The target is a DUF1799 domain-containing protein from Rhodanobacteraceae.

Target sequence: MPALRAYDTCETQWRVGAGGAVGLDYTACIATLTLYLPRWNKELPTADLTVPELLDDLRTIEQAMLTGMAEKAEKERQQRESEGHE

Starting antibody Fv, with the heavy chain (HC) and light chain (LC) each numbered sequentially: VH: QVQLVQSGAEVKKPGASVKVSCKASGYTSTGDFSNWVRQAPGQGLEWMGWIFPASGMTNYAQKVQGRVTMTADTSTSTAYMDLRSLRSDDTAVYYCARAEPPFGYRPTTVMYVWGQGTTVTVSS VL: DIVMTQTPLSLSVTPGQPASISCKSSQSLLNDNGPTRLYWYLQKPGQPPQLLIYEVSNRASGVPDRFSGSGSGTDFTLKISRVEAEDVGIYYCMQRLFLLYTFGQGTKVEIK

In silico complex, binder last:
Amino acid sequence: MPALRAYDTCETQWRVGAGGAVGLDYTACIATLTLYLPRWNKELPTADLTVPELLDDLRTIEQAMLTGMAEKAEKERQQRESEGHE
Amino acid sequence: QVQLVQSGAEVKKPGASVKVSCKASGYTSTGDFSNWVRQAPGQGLEWMGWIFPASGMTNYAQKVQGRVTMTADTSTSTAYMDLRSLRSDDTAVYYCARAEPPFGYRPTTVMYVWGQGTTVTVSS
Amino acid sequence: DIVMTQTPLSLSVTPGQPASISCKSSQSLLNDNGPTRLYWYLQKPGQPPQLLIYEVSNRASGVPDRFSGSGSGTDFTLKISRVEAEDVGIYYCMQRLFLLYTFGQGTKVEIK
Repeated sequence: MPALRAYDTCETQWRVGAGGAVGLDYTACIATLTLYLPRWNKELPTADLTVPELLDDLRTIEQAMLTGMAEKAEKERQQRESEGHE
Repeated sequence: QVQLVQSGAEVKKPGASVKVSCKASGYTSTGDFSNWVRQAPGQGLEWMGWIFPASGMTNYAQKVQGRVTMTADTSTSTAYMDLRSLRSDDTAVYYCARAEPPFGYRPTTVMYVWGQGTTVTVSS
Repeated sequence: DIVMTQTPLSLSVTPGQPASISCKSSQSLLNDNGPTRLYWYLQKPGQPPQLLIYEVSNRASGVPDRFSGSGSGTDFTLKISRVEAEDVGIYYCMQRLFLLYTFGQGTKVEIK
């Protein structure tokens, strides 16, 4: 799956703030995908892949992960409040 | 902390299908890959595939390609693995596993939280 | 598919002594743009697997510092500096390059 190669290759490009990951560095992701895409188009049997298509898939994965992390953080905050009484 | 609770044991005949469920409790998330791993009696771990619930994207191991369908219901935080055309060598414990990235670190897609396992027995 | 080969397949250790498990991949796990996607799991008797080591050498939360991982390319090692009774079980290496996962055969660790 090309989207999976894109994500795995770009996984190191998370920007990290004090509270954790805040998003992918898309300048770095574009550069990375542009570099490897010619090799992947030779190796993969099916498609003439483009950077914009891979970025759309990458953004979907990024957003889902950021949403999941935010939900987890909110639940942990609620649990601390219920245990600590306020 | 996330806990994964799987459906109960199944006994099936060859040629039947089985659908195993994996419900996340504690936290609801669509941002994790839901993995399925099986273990035949006395054997090692065998990865079967994953689903990314937010998009419905899947990736299956070659050995089960064409016989497996993984789905997710994000409203109930439940992942499903449906294995068709069962054979005796599908007898195994089936595990679900999800990533749970550490706070303050970049997200990782590692199998960190595991369900308790579901025993599926295929016998004639 | 990348095949992961573990040696030994079985290991019997006197308590307090070190143990070492080898994992070799059929092709390089070097990632052109990222950490090596190599992991170690422990499956204690009657339990699901649990993560010990991620990305070759990083201990998962709660894992004692007697566990260490090393290696690169195709050759990886898990070491237990002083084996304890709670360390018994089956150890698996696992790779997940491009989110396609394969496990080694497992190494059973027992106490003498």

All structures and binding outcomes here are predictions, with no experimental measurements behind them.

The first mutant carries LC F98Y in CDR-L3, where phenylalanine lies against target R5 and D8 and hydrogen bonds to D8 through its backbone. Computed binding is essentially unchanged, so the starting design remains the reference, the best design so far. Tyrosine makes the same contacts, suggesting that its hydroxyl adds little in this setting.

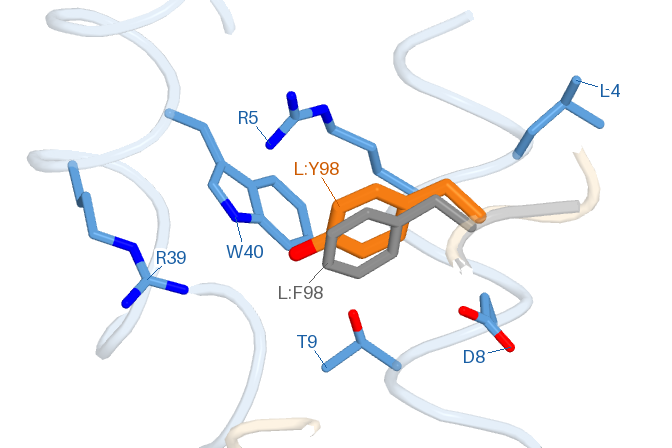
LC F98Y, with the old side chain in gray, the new one in orange and target residues, including R5, D8 and W40, in blue. Dashes in these pictures mark polar contacts in a single prediction; some don't hold up in repeat predictions, and the text doesn't count them.

LC P35I replaces a CDR-L1 proline that grazes target T12. The mutant is predicted to bind about as well as the reference and is not retained. Isoleucine sits more fully against T12, while LC N31 gains hydrogen bonds to target D8 and LC D32 a salt bridge to target R5. Backbone hydrogen bonds lost from LC N33 and F98 may offset these gains.

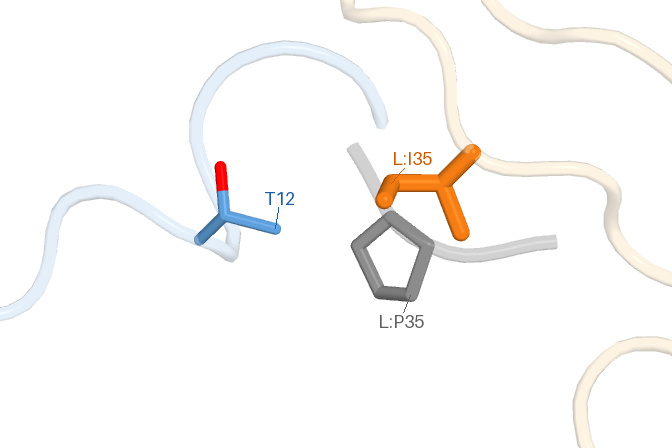
LC P35I beside target T12.

HC M111I alters a CDR-H3 residue with no persistent target contact. Computed binding holds level, and the reference stays. Isoleucine also makes no lasting contact, which probably explains the tolerance, although LC N33 shifts from target T9 and T12 toward T32 and Y36.

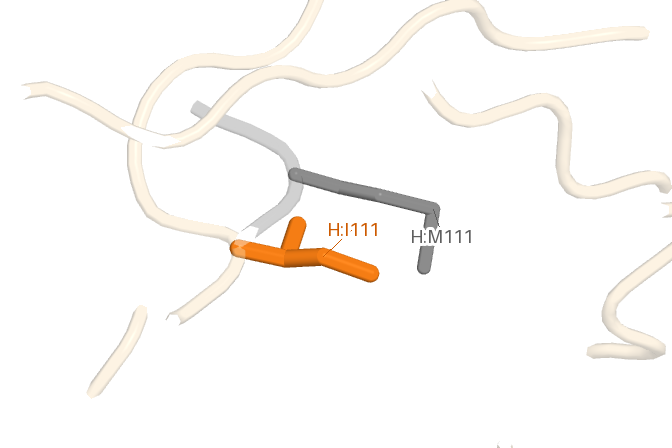
HC M111I, with no target residue close enough to draw.

HC T28I is paired with LC R96E. The threonine only brushes target K75, whereas the arginine forms salt bridges with target D8 and E11. Computed binding goes down sharply, and both mutations are dropped. The complex cannot be modelled reliably, so the new contacts are unknown. Repulsion between glutamate and the acidic target residues is a plausible cause, though neither mutation is tested alone.

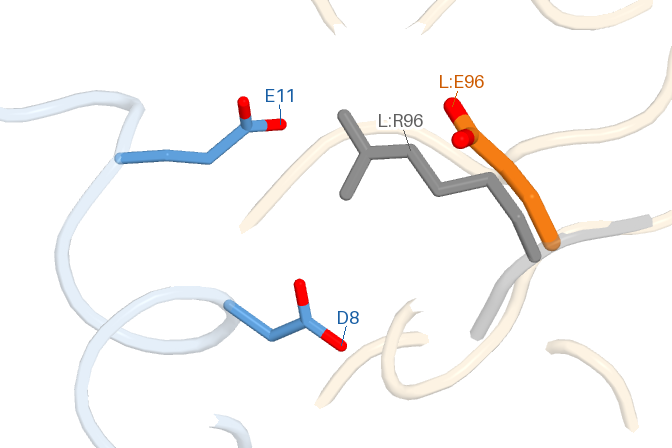
LC R96E with target D8 and E11.

In CDR-H3, HC P101W replaces a proline in marginal contact with target K72. Predicted binding is much the same, leaving the reference in place. Despite its size, tryptophan finds no steady partner. New contacts from HC T28 and S77 to target K72 and K75, respectively, may be balanced by losses such as that between HC Y27 and target K75.

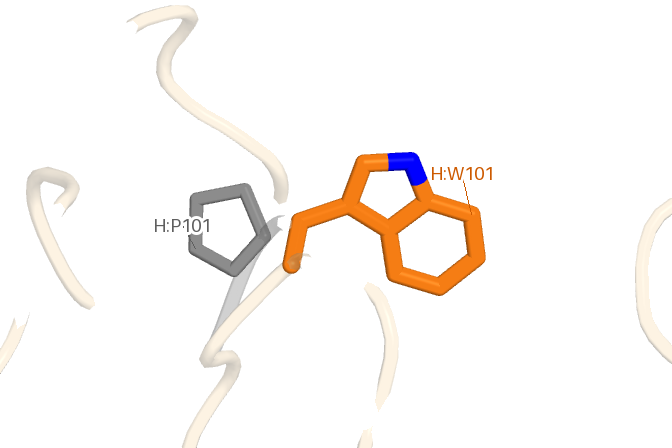
HC P101W, with the old binder laid onto the new pose and no target residue near enough to draw.

HC Y27I is combined with LC F98Y. The CDR-H1 tyrosine rests against target K75 and E76, and the phenylalanine against target R5 and D8. The pair is predicted to boost binding and becomes the reference. HC I27 keeps the old contacts and extends along the target helix to K72 and Q79. LC Y98 behaves like phenylalanine, and the LC N33 backbone gains a hydrogen bond to target Y36. Because LC F98Y alone is neutral, isoleucine is the likelier source of the gain, perhaps by fitting against the aliphatic stems of these long polar side chains.

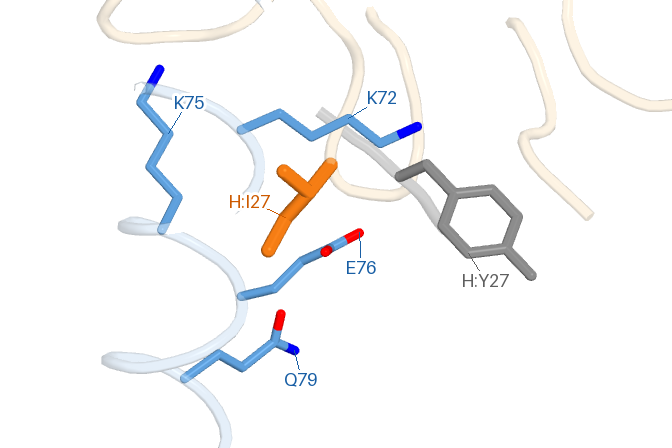
HC Y27I with target K72, K75, E76 and Q79, the old binder laid onto the new pose.

The next mutant joins HC T109M to LC R96E. The threonine hydrogen bonds to target E11 through both backbone and side chain, and the arginine pairs with target D8 and E11. These mutations are predicted to diminish binding greatly and are discarded. No dependable binding geometry emerges. Methionine lacks the hydroxyl and glutamate reverses the charge, so both may contribute, but the steep decline in both LC R96E mutants points toward the charge reversal.

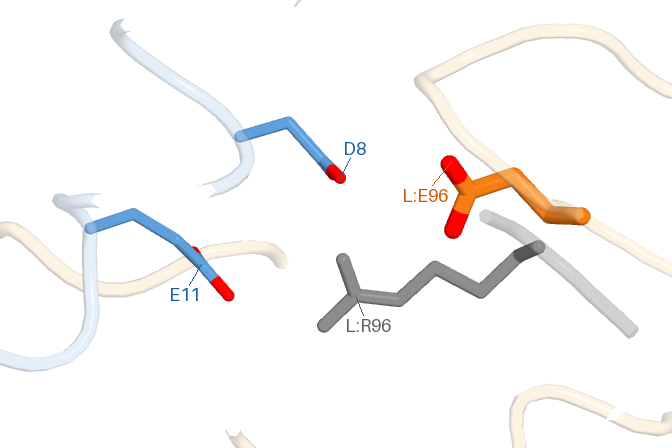
LC R96E near target D8 and E11.

LC R96N, made alone, substitutes a neutral amide for the arginine that bridges target D8 and E11. Computed binding goes down, and arginine is kept. Asparagine scarcely reaches D8, the salt bridges disappear, and HC T109 loses its side-chain hydrogen bond to target E11. This acidic patch appears to need a long, positively charged partner.

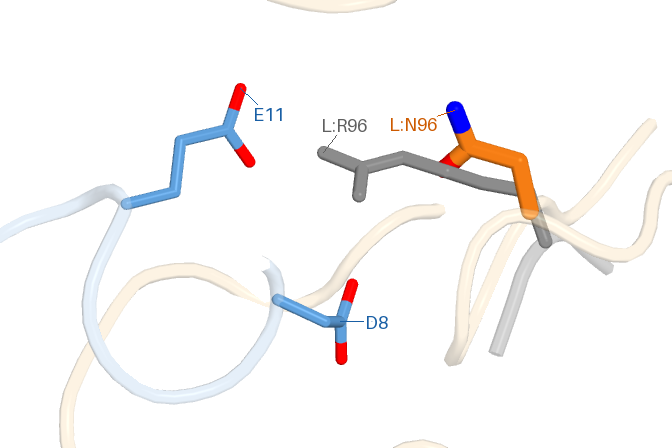
LC R96N with target D8 and E11.

LC N33L and LC L99N are introduced together. In the reference, LC N33 touches and hydrogen bonds to target T32 and Y36, while LC L99 skims target L4, Y7 and D8. The combination is predicted to diminish binding and is set aside. LC L33 still touches target T32 and bonds to T12 through its backbone, but the hydrogen bonds to T32 and Y36 are gone. LC N99 bonds to the backbone of target L4. The lost polar contacts may outweigh the new ones, though either mutation could be responsible.

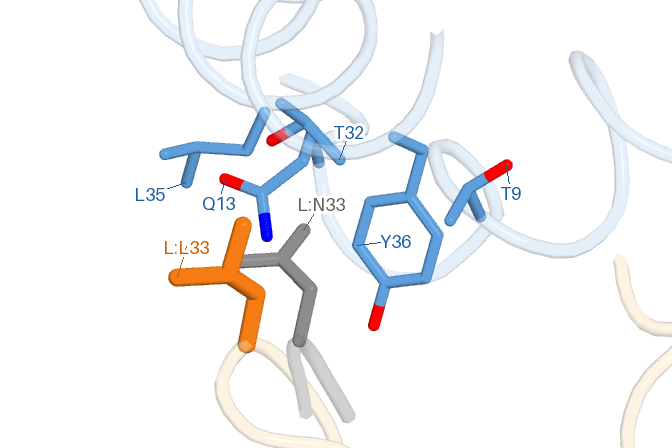
LC N33L among target T9, Q13, T32, L35 and Y36.

HC Y105F accompanies LC D32L. The tyrosine contacts target V16, and the aspartate lies against target Y36, hydrogen bonding to it through its backbone. Computed binding goes up, making this mutant the reference. HC F105 reaches target G20 as well as V16, and LC L32 stays against target Y36 without the hydrogen bond. LC Y98 now touches and hydrogen bonds to target W40. Less polar side chains may suit both surfaces, but their contributions cannot be separated.

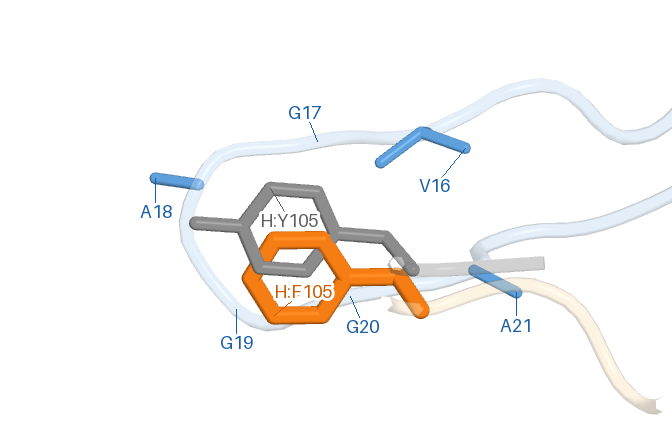
HC Y105F beside the target segment from V16 to A21.

HC T28I returns, now with HC N59W. The threonine lightly touches target K72 and K75, and the CDR-H2 asparagine meets target L4. Computed binding shows no clear change, and neither mutation is kept. HC W59 covers target M1 as well as L4, while HC I28 only grazes target K72. Extra contact at the target's possibly mobile N-terminus seems to be worth little.

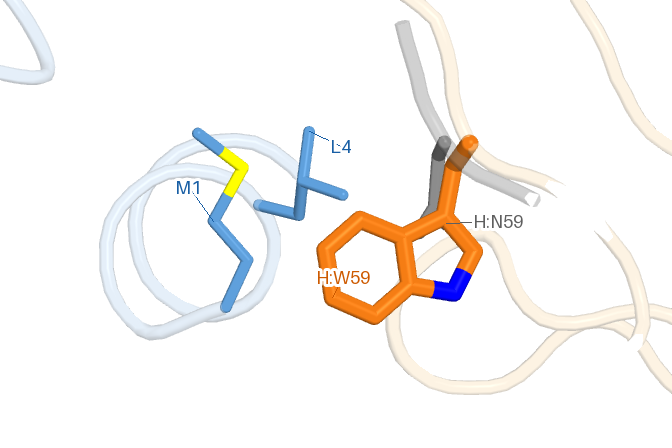
HC N59W with target M1 and L4.

HC P102E places a negative charge at a CDR-H3 position that has no stable target contact. With predicted binding about level, the reference stands. Glutamate likewise finds no partner, which probably accounts for the lack of effect.

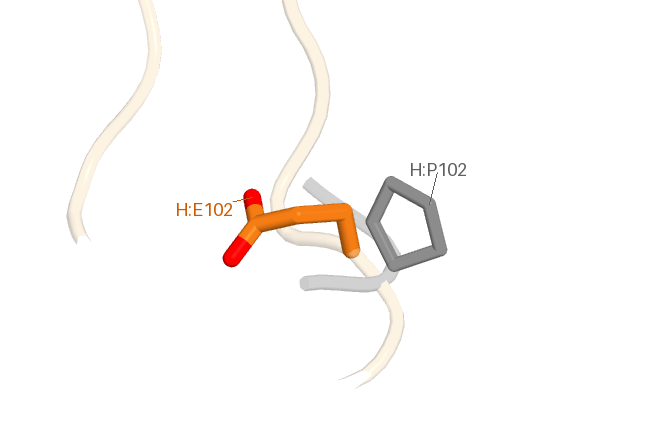
HC P102E, with no target residue within drawing distance.

LC R96K is combined with the reversion LC Y98F. The arginine bridges target D8 and E11, while the tyrosine lies against target R5, D8 and W40 and hydrogen bonds to W40. Computed binding goes down, so the reference is unchanged. Lysine preserves the salt bridges, but phenylalanine loses the W40 hydrogen bond and the packing against D8, and HC F33 parts from target M65. The cost could reflect the missing hydroxyl, which now has a partner, or lysine's more limited hydrogen bonding compared with arginine.

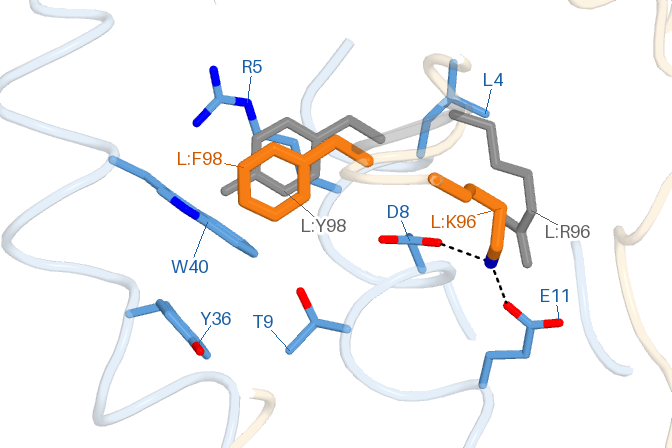
LC Y98F and LC R96K with target residues including R5, D8, E11 and W40.

HC I27L and HC W50Y alter the isoleucine lying along target K72, K75, E76 and Q79 and the tryptophan resting on target L4. Predicted binding is comparable to that of the reference, which is retained. Leucine keeps these contacts except Q79, and tyrosine still meets L4. Elsewhere, contacts rearrange, including a new hydrogen bond from HC R106 to the backbone of target W14. Both positions seem to tolerate similar side chains, although opposing effects could cancel.

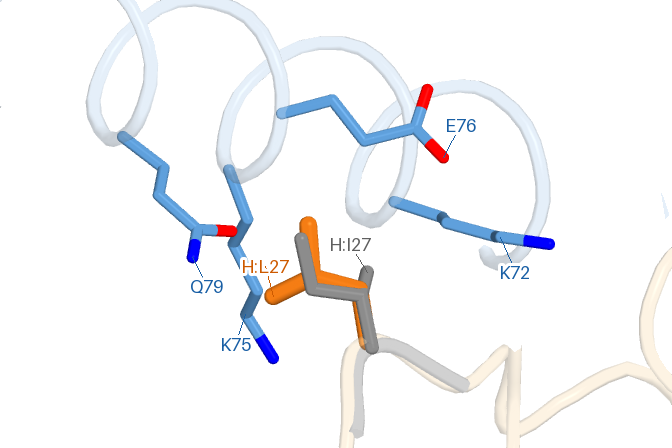
HC I27L with target K72, K75, E76 and Q79.

HC S55L replaces a CDR-H2 serine that makes no lasting contact with the target. The mutation is predicted to boost binding and is carried forward. Leucine settles against target T60, I61 and A64, although HC F105 loses its contact with target V16. The larger nonpolar side chain probably buries a helical surface that serine is too short to cover.

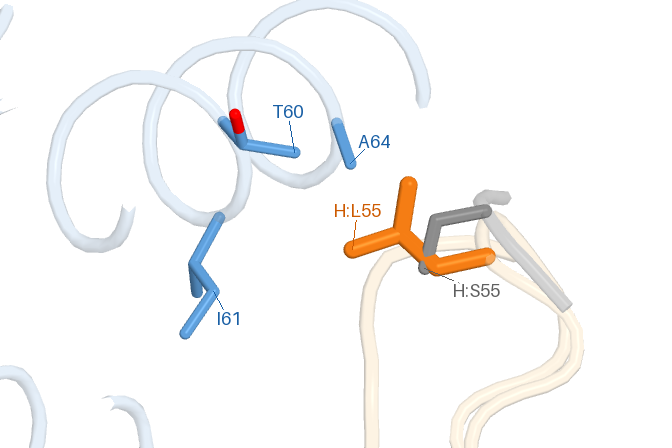
HC S55L with target T60, I61 and A64.

This last mutant is the best design overall, with computed binding far above that of the start and a confidently modelled interface. It carries HC Y27I, S55L and Y105F together with LC D32L and F98Y.

Final sequence: VH: QVQLVQSGAEVKKPGASVKVSCKASGITSTGDFSNWVRQAPGQGLEWMGWIFPALGMTNYAQKVQGRVTMTADTSTSTAYMDLRSLRSDDTAVYYCARAEPPFGFRPTTVMYVWGQGTTVTVSS VL: DIVMTQTPLSLSVTPGQPASISCKSSQSLLNLNGPTRLYWYLQKPGQPPQLLIYEVSNRASGVPDRFSGSGSGTDFTLKISRVEAEDVGIYYCMQRLYLLYTFGQGTKVEIK

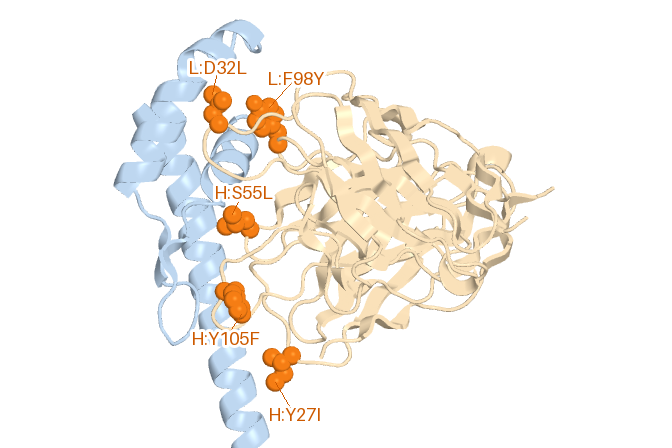
The final complex, with the target in pale blue, the binder in pale orange and side chains that differ from the start as orange spheres.

The predictions favor a binder that meets target D8 and E11 with positive charge and hydrogen bond donors, supplied by LC R37, LC R96 and HC T109. Nearby, they favor designs with a polar LC N33 at target T32 and a tyrosine at LC 98 that can bond to target W40.

Around this polar center, the preferred contacts are largely nonpolar. These include a branched aliphatic residue at HC 27 along target K72 to Q79, leucine at HC 55 against target T60, I61 and A64, and an aromatic residue at HC 50 over target L4. LC L32 and HC F105 are supported only as a pair. HC F52 on target A64 and M65, and HC R106 and P107 around target W14, also form part of the interface but are never varied.

The main change to avoid is removing or reversing the charge at LC 96, and combinations that strip side-chain hydrogen bonds from LC 33, LC 98 or HC 109 are also predicted to diminish binding. Substitutions that leave the side chain clear of the target, as at HC 101, 102 and 111, bring no predicted benefit.